How can a binder grip a β-sheet surface whose few hydrophobic side chains lie among charged ones? This site on an archaeal DUF167 domain-containing protein poses that problem: covering the nonpolar groups also takes water away from their polar neighbours.

Target sequence: MIYELQVEFHKDFVEINENKIIIGIKSKPIKGEANKEIIKKLAKHFGVSTSLVRIRTGQKSREKIVEIQD

Starting nanobody (VHH): EVQLVESGGGQVETGGSLRLSCQASGSTSSITTVAWFRQRPGKEREFVATINARSGRTTYGSSVKGRFTISRDNAKSTVYLQMNSLKPEDTAVYYCYAALLNGDSWGQGTQVTVSS

Here is the predicted structure of the unmutated complex.
């Protein structure tokens, strides 16, 4: 499924409403570290392998398109 | 590579209906999910609807739920967006998006204009 993801830094939570996810992560806004934490948290929340969580667009720091295969 | 071509846009009165089409060509077996996004004047692109290529499961943005229906015709490699009860705030460029096994693809967009 396709989700619109909004990232909040210096927090720790996952909120999902329909196709929108707001995710709080503790990583610094450093490329690679934030994305790794996002994939890990979403995989855990959805109960899927991290390989089934794909960040499709995310060049903008806080708004991303994510695909989660469930 | 997958190419997406949207069609069916145009001008319609408030309360009217339009049906958008997104025809896929190329390595279409690599498509995992298809979605419609839109960009309203002066706003960022926003999610409209999505359909899973395998399961057919659908979800909708809250502003269009109950009015828009996403569907597919696998024989034609085509995904549709049926838009009913159109409002002026639905005026936007509508984009087809496909997530692939490796990468993704965007269509060029089709204009929908809803007049009052």
């Amino acid at each position: 499924m396709i989700y619109e993801l909004q990232v909040e830094f210096h927090k720790d939570f996952v909120e999902i409403n329909e196709n929108k996810i707001i995710i709080g992560i503790k990583s610094k806004p450093i490329k690679g570290e934030a994305n790794k934490e996002i994939i890990k948290k979403l995989a855990k929340h959805f109960g899927v392998s991290t390989s089934l969580v794909r960040i499709r667009t995310g060049q903008k720091s806080r708004e991303k398109i994510v695909e989660i295969q469930d | 590579e997958v190419q997406l071509v949207e069609s069916g846009g145009g001008q319609v009165e408030t309360g009217g209906s339009l049906r958008l089409s997104c025809q896929a060509s190329g390595s279409t077996s690599s498509i995992t999910t298809v979605a419609w996004f839109r960009q309203r004047p002066g706003k960022e692109r926003e999610f409209v609807a999505t359909i899973n290529a395998r399961s057919g499961r659908t979800t909708y943005g809250s502003s269009v739920k109950g009015r828009f229906t996403i569907s597919r015709d696998n024989a034609k490699s085509t995904v549709y967006l049926q838009m009913n009860s159109l409002k002026p705030e639905d005026t936007a460029v509508y984009y087809c998006y496909a997530a692939l096994l490796n990468g993704d693809s965007w269509g060029q967009g089709t204009q929908v204009t809803v007049s009052s």

Every structure and binding effect here is a computed prediction, not a measurement. Residues are numbered sequentially along each chain rather than by an antibody scheme.

At the start, the nanobody's CDR1 hydrogen-bonds to target E67, CDR2 covers target M1 and I2, and CDR3 makes backbone hydrogen bonds with target R54 and R56. Framework residues F37 and W106 rest against target I65. All substitutions are in the binder, and each mutant is compared with the baseline, the best design so far.

What happens with T50S in CDR2 and Y97I in CDR3?

Result: The mutant is predicted to bind worse, and the baseline stays. T50 lies against target I2, while Y97 grazes target I2, R56 and I65. Shrinking both may leave the hydrophobic patch less covered, but the mutant has no reliable pose to confirm this.

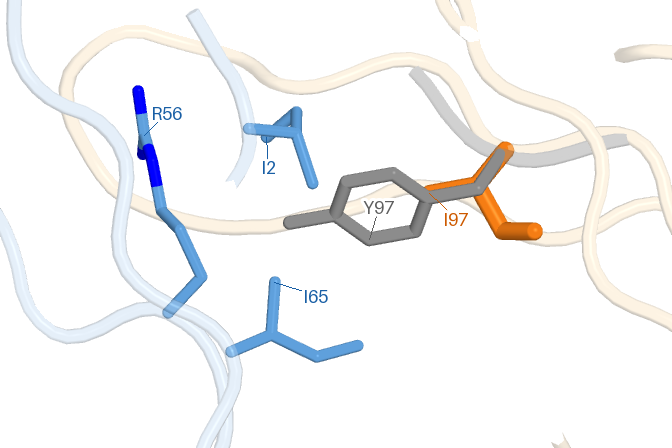
Y97I overlaid on the baseline's pose, with the old side chain gray, the new one orange, and target I2, R56 and I65 blue. Here and below, any dashes link polar atoms that lie close in one sampled model; the text follows the consensus of the predictions, so the two can differ.

How do Y97F and G103L fare together in CDR3?

Result: Predicted affinity is lower, so neither is kept. Phenylalanine removes the tyrosine's hydroxyl, and leucine replaces a glycine whose backbone hydrogen-bonds to target R56. Glycine allows backbone shapes that leucine resists, so the loop may be strained, although the new contacts are uncertain.

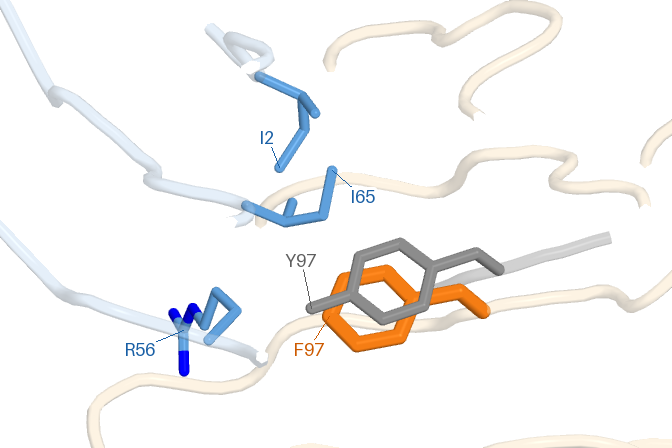
Y97F beside target I2, R56 and I65.

What if T33D in CDR1 accompanies Y97R?

Result: This pair is predicted to bind more weakly and is dropped. T33 contacts target I2 and hydrogen-bonds to target E67. No dependable pose emerges, but aspartate could repel that glutamate, and arginine would bring positive charge near target R56.

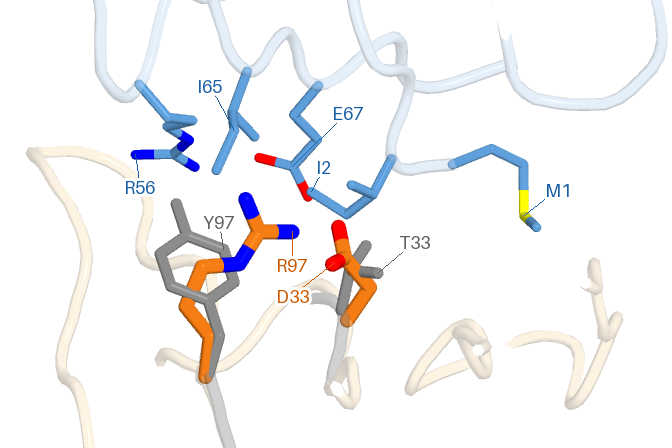
T33D and Y97R overlaid on the baseline's pose, with target M1, I2, R56, I65 and E67.

What follows from T32S in CDR1 and D104G in CDR3?

Result: The combination is predicted to be deleterious, leaving the baseline unchanged. T32 hydrogen-bonds to target E67, and D104 brushes target R56 and T57. Serine keeps a hydroxyl, so added loop flexibility is one possible cause, though the mutant cannot be placed with confidence.

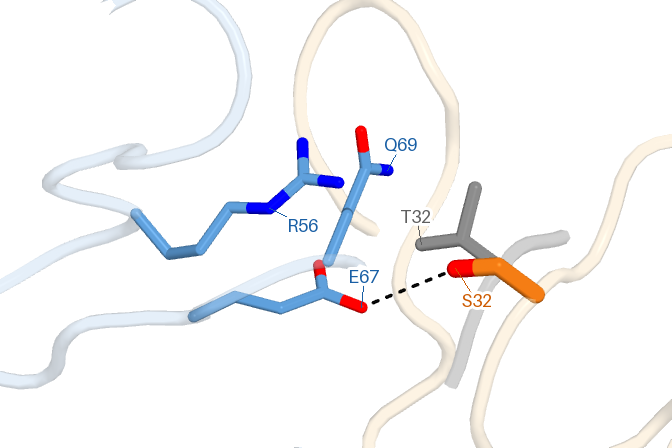
T32S near target R56, E67 and Q69.

How does CDR3 respond to A99E and L100E?

Result: The mutant is predicted to bind worse and is set aside. A99 rests on target R56, with which L100 makes a backbone hydrogen bond. Glutamate might seem a natural partner for arginine, but target E67 is also close and could repel it. The mutant's pose remains unresolved.

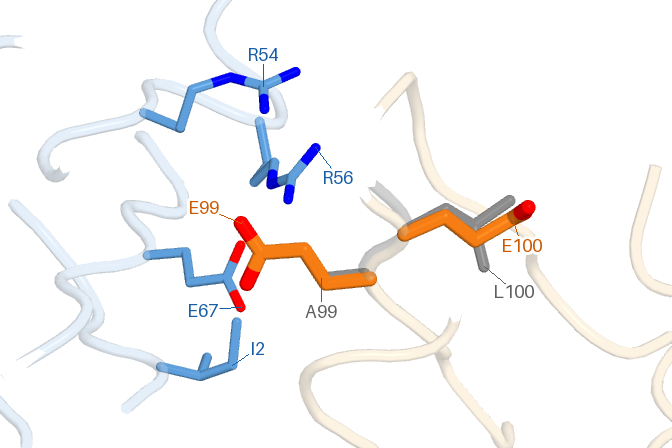
A99E and L100E overlaid on the baseline's pose, with target I2, R54, R56 and E67.

What do R57A and T58A do in CDR2?

Result: They are predicted to be about neutral and are not carried forward. A57 loses the arginine's salt bridge to target D70 and only skims target M1, as position 58 does before and after. A new hydrogen bond from binder T59 to target N19 may offset the loss.

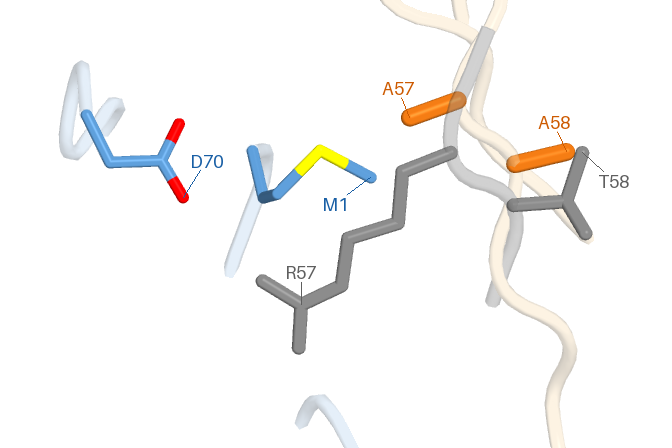
R57A and T58A beside target M1 and D70.

What about T33A in CDR1 with A99S in CDR3?

Result: This mutant is predicted to bind more tightly and becomes the baseline. A33 stays against target I2 but gives up the hydrogen bond to target E67. S99 hydrogen-bonds to both target R56 and E67, where alanine offered only packing against the arginine, and binder T59 gains a bond to target N19. A hydroxyl can both donate and accept, which may suit this pair of opposite charges.

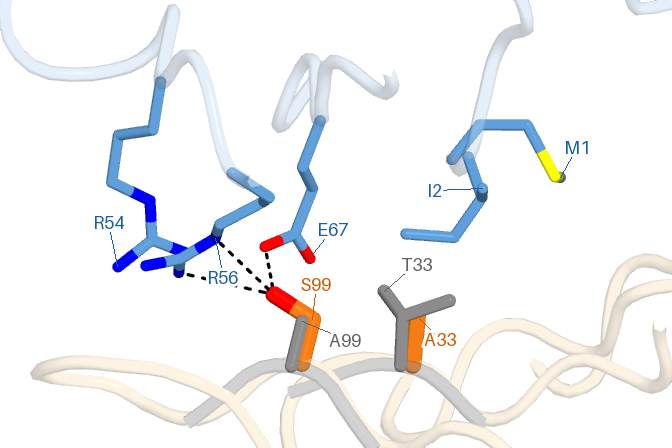
A99S and T33A among target M1, I2, R54, R56 and E67.

Where do T28V in CDR1 and D104E in CDR3 lead?

Result: Predicted affinity is higher, and both join the baseline. Position 28 has no persistent target contact in either form. E104, one methylene longer than the loosely touching aspartate, hydrogen-bonds to the backbone of target T57, while binder A35 settles against target I2. The added reach is a plausible cause, though it is not tested alone.

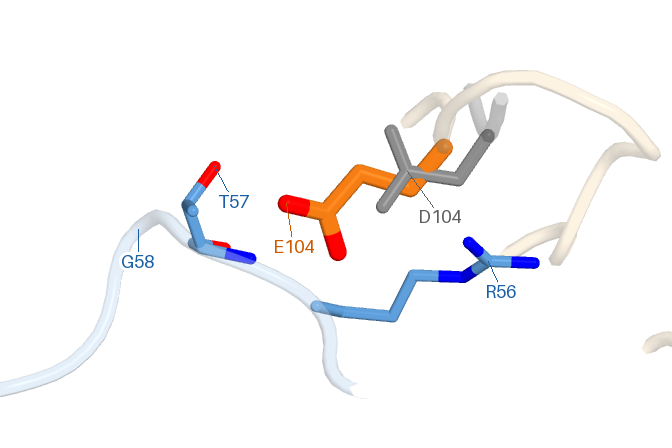
D104E alongside target R56, T57 and G58.

What is the effect of Y97W and L101V in CDR3?

Result: The mutant is predicted to bind far more weakly and is discarded. In this baseline, Y97 sits against target I65, whereas L101 hardly reaches target R54. The larger indole may not fit, but without a credible pose neither substitution can be singled out.

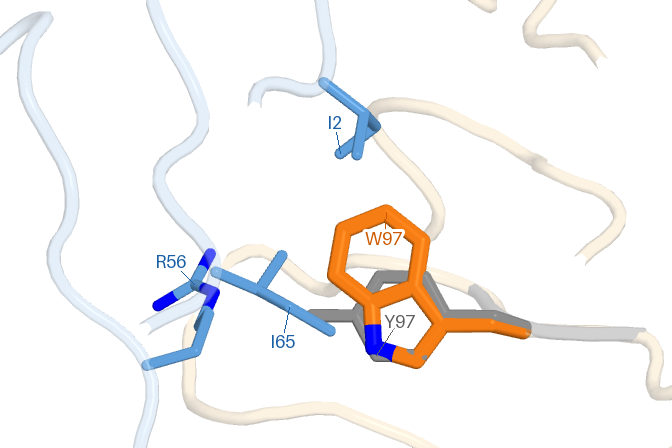
Y97W overlaid on the baseline's pose, with target I2, R56 and I65.

How do N52S in CDR2 and L100Y in CDR3 compare with the baseline?

Result: The pair is predicted to be beneficial and is carried forward. Position 52 trades packing against target M1 for a hydrogen bond to target D70, which binder S55 now also engages. Small hydroxyl donors plausibly suit that carboxylate. Y100 keeps the backbone bond with target R56, and binder T32 and A33 gain contact with target Q69 and E67, respectively.

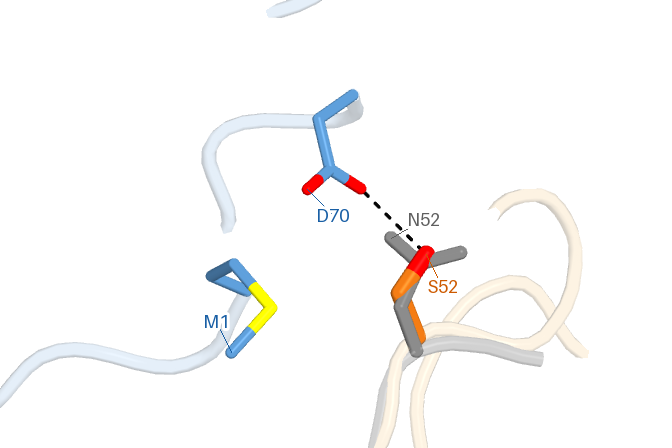
N52S next to target M1 and D70.

What comes of A53S in CDR2 and L101G in CDR3?

Result: Predicted affinity is essentially unchanged, and the baseline stands. Position 53 has no lasting target contact either way, and position 101 only grazes target R54 and R56 as leucine or glycine. Neither side chain appears to contribute much.

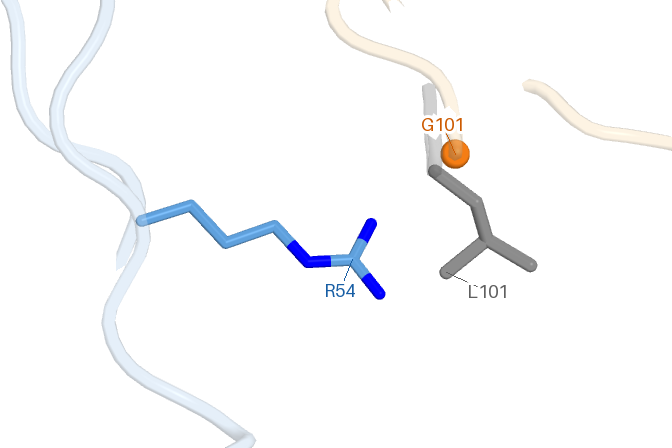
L101G near target R54.

What if T32E in CDR1 is paired with R57N in CDR2?

Result: This mutant is predicted to bind far worse and is rejected. T32 hydrogen-bonds to target E67 and contacts target Q69, while R57 forms a salt bridge with target D70. The new pose is uncertain. Since removing the arginine is tolerated in an earlier mutant, repulsion between E32 and target E67 is the likelier explanation.

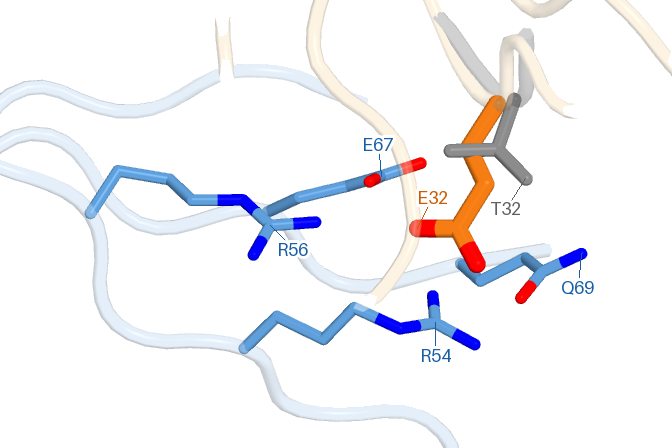
T32E overlaid on the baseline's pose, with target R54, R56, E67 and Q69.

What does N102G do on its own in CDR3?

Result: The mutant is predicted to bind better and becomes the baseline. Neither residue contacts the target steadily, but neighbouring G103 regains the backbone hydrogen bond to target R56 seen in the starting design, while binder F37 loses contact with target E4. Glycine may let the loop turn more comfortably against the strand.

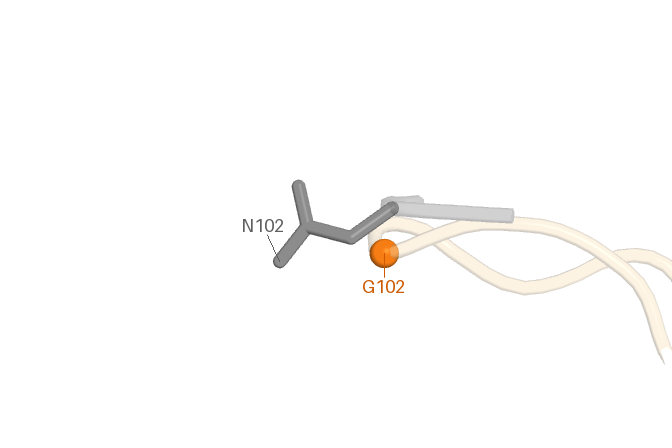
N102G, with no target residue close enough to be drawn.

And G103Y, one position along?

Result: Predicted affinity is lower, so glycine stays. Y103 only brushes target R56, and the backbone hydrogen bond disappears. Binder A33 and S55 also lose packing against target E67 and D70, respectively. Consistent with the mutant carrying G103L, a bulky residue here may distort the loop.

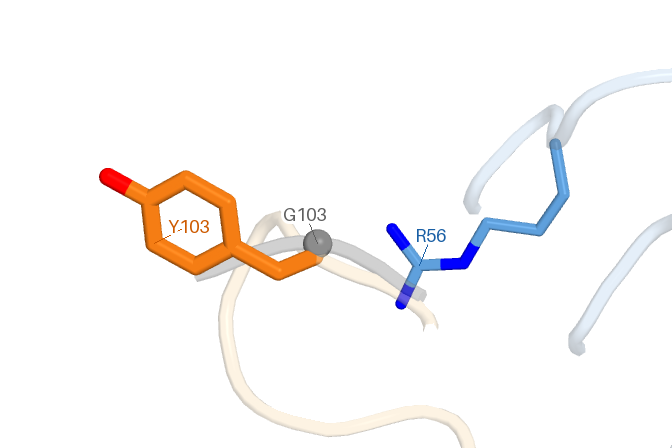
G103Y beside target R56.

How do T32H in CDR1 and T50I in CDR2 play out?

Result: They are predicted to be strongly deleterious, and both threonines remain. T32 engages target E67 and Q69, and T50 meets target I2. Larger side chains may crowd these contacts, though there is no trustworthy pose to inspect. Mutants with serine at either position also lose ground, hinting that threonine's particular shape matters.

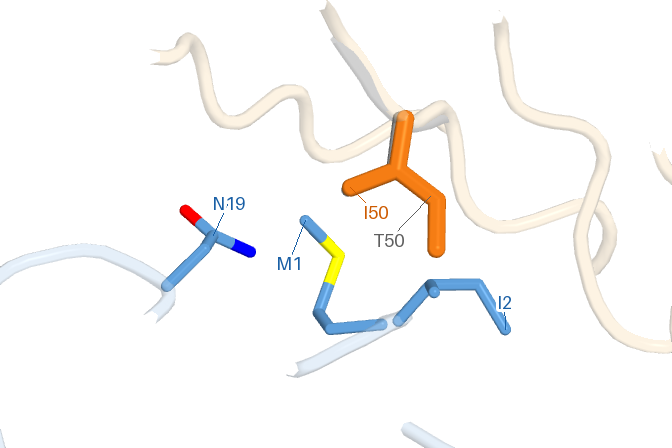
T50I overlaid on the baseline's pose, with target M1, I2 and N19.

What happens when A33T and Y100L restore two starting residues?

Result: The mutant is predicted to bind more weakly and is not kept. T33 recovers its hydrogen bond to target E67 and adds contact with target M1, while L100 retains the backbone bond with target R56. Binder F47 gains packing against target I2, and binder S55 loses it against target D70. These contacts do not readily explain the decline.

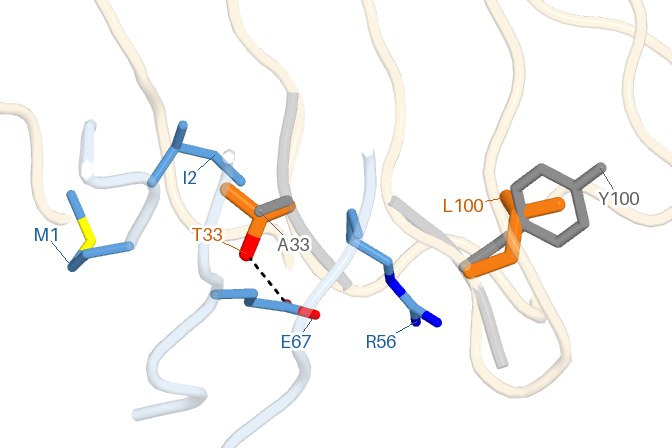
A33T and Y100L with target M1, I2, R56 and E67.

The best design overall carries T28V, T33A, N52S, A99S, L100Y, N102G and D104E. It is predicted to bind far more tightly than the starting nanobody, with a confidently modelled interface.

Final sequence: EVQLVESGGGQVETGGSLRLSCQASGSVSSITAVAWFRQRPGKEREFVATISARSGRTTYGSSVKGRFTISRDNAKSTVYLQMNSLKPEDTAVYYCYASYLGGESWGQGTQVTVSS

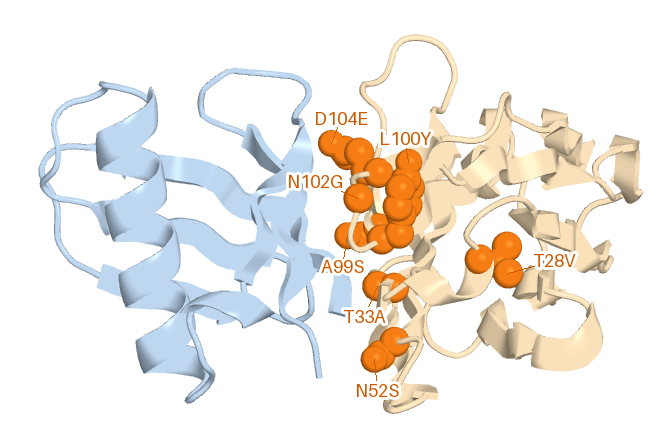
The whole final complex, with the target pale blue, the binder pale orange, and side chains that differ from the start as orange spheres.

The predictions favor a binder that covers the hydrophobic centre of this site and meets the surrounding charges mainly with hydroxyls and backbone groups. Binder A33, A35, F37, T50, Y97 and W106 cover target I2 and I65 with a mix of small and aromatic side chains. Around them, T32 hydrogen-bonds to target E67, S99 bridges target R56 and E67, and S52 and S55 engage target D70 alongside R57.

In CDR3, the favored pattern is backbone bonding from Y100 and G103 to target R56, glycine at both 102 and 103, and a glutamate at 104 long enough to reach target T57. The predictions discourage acidic residues at binder positions 32, 33 and 99, near target E67, as well as bulk at 103 and replacement of T32, T50 or Y97. Only the two glycine preferences rest on single substitutions; the others are inferred from paired changes and modelled contacts.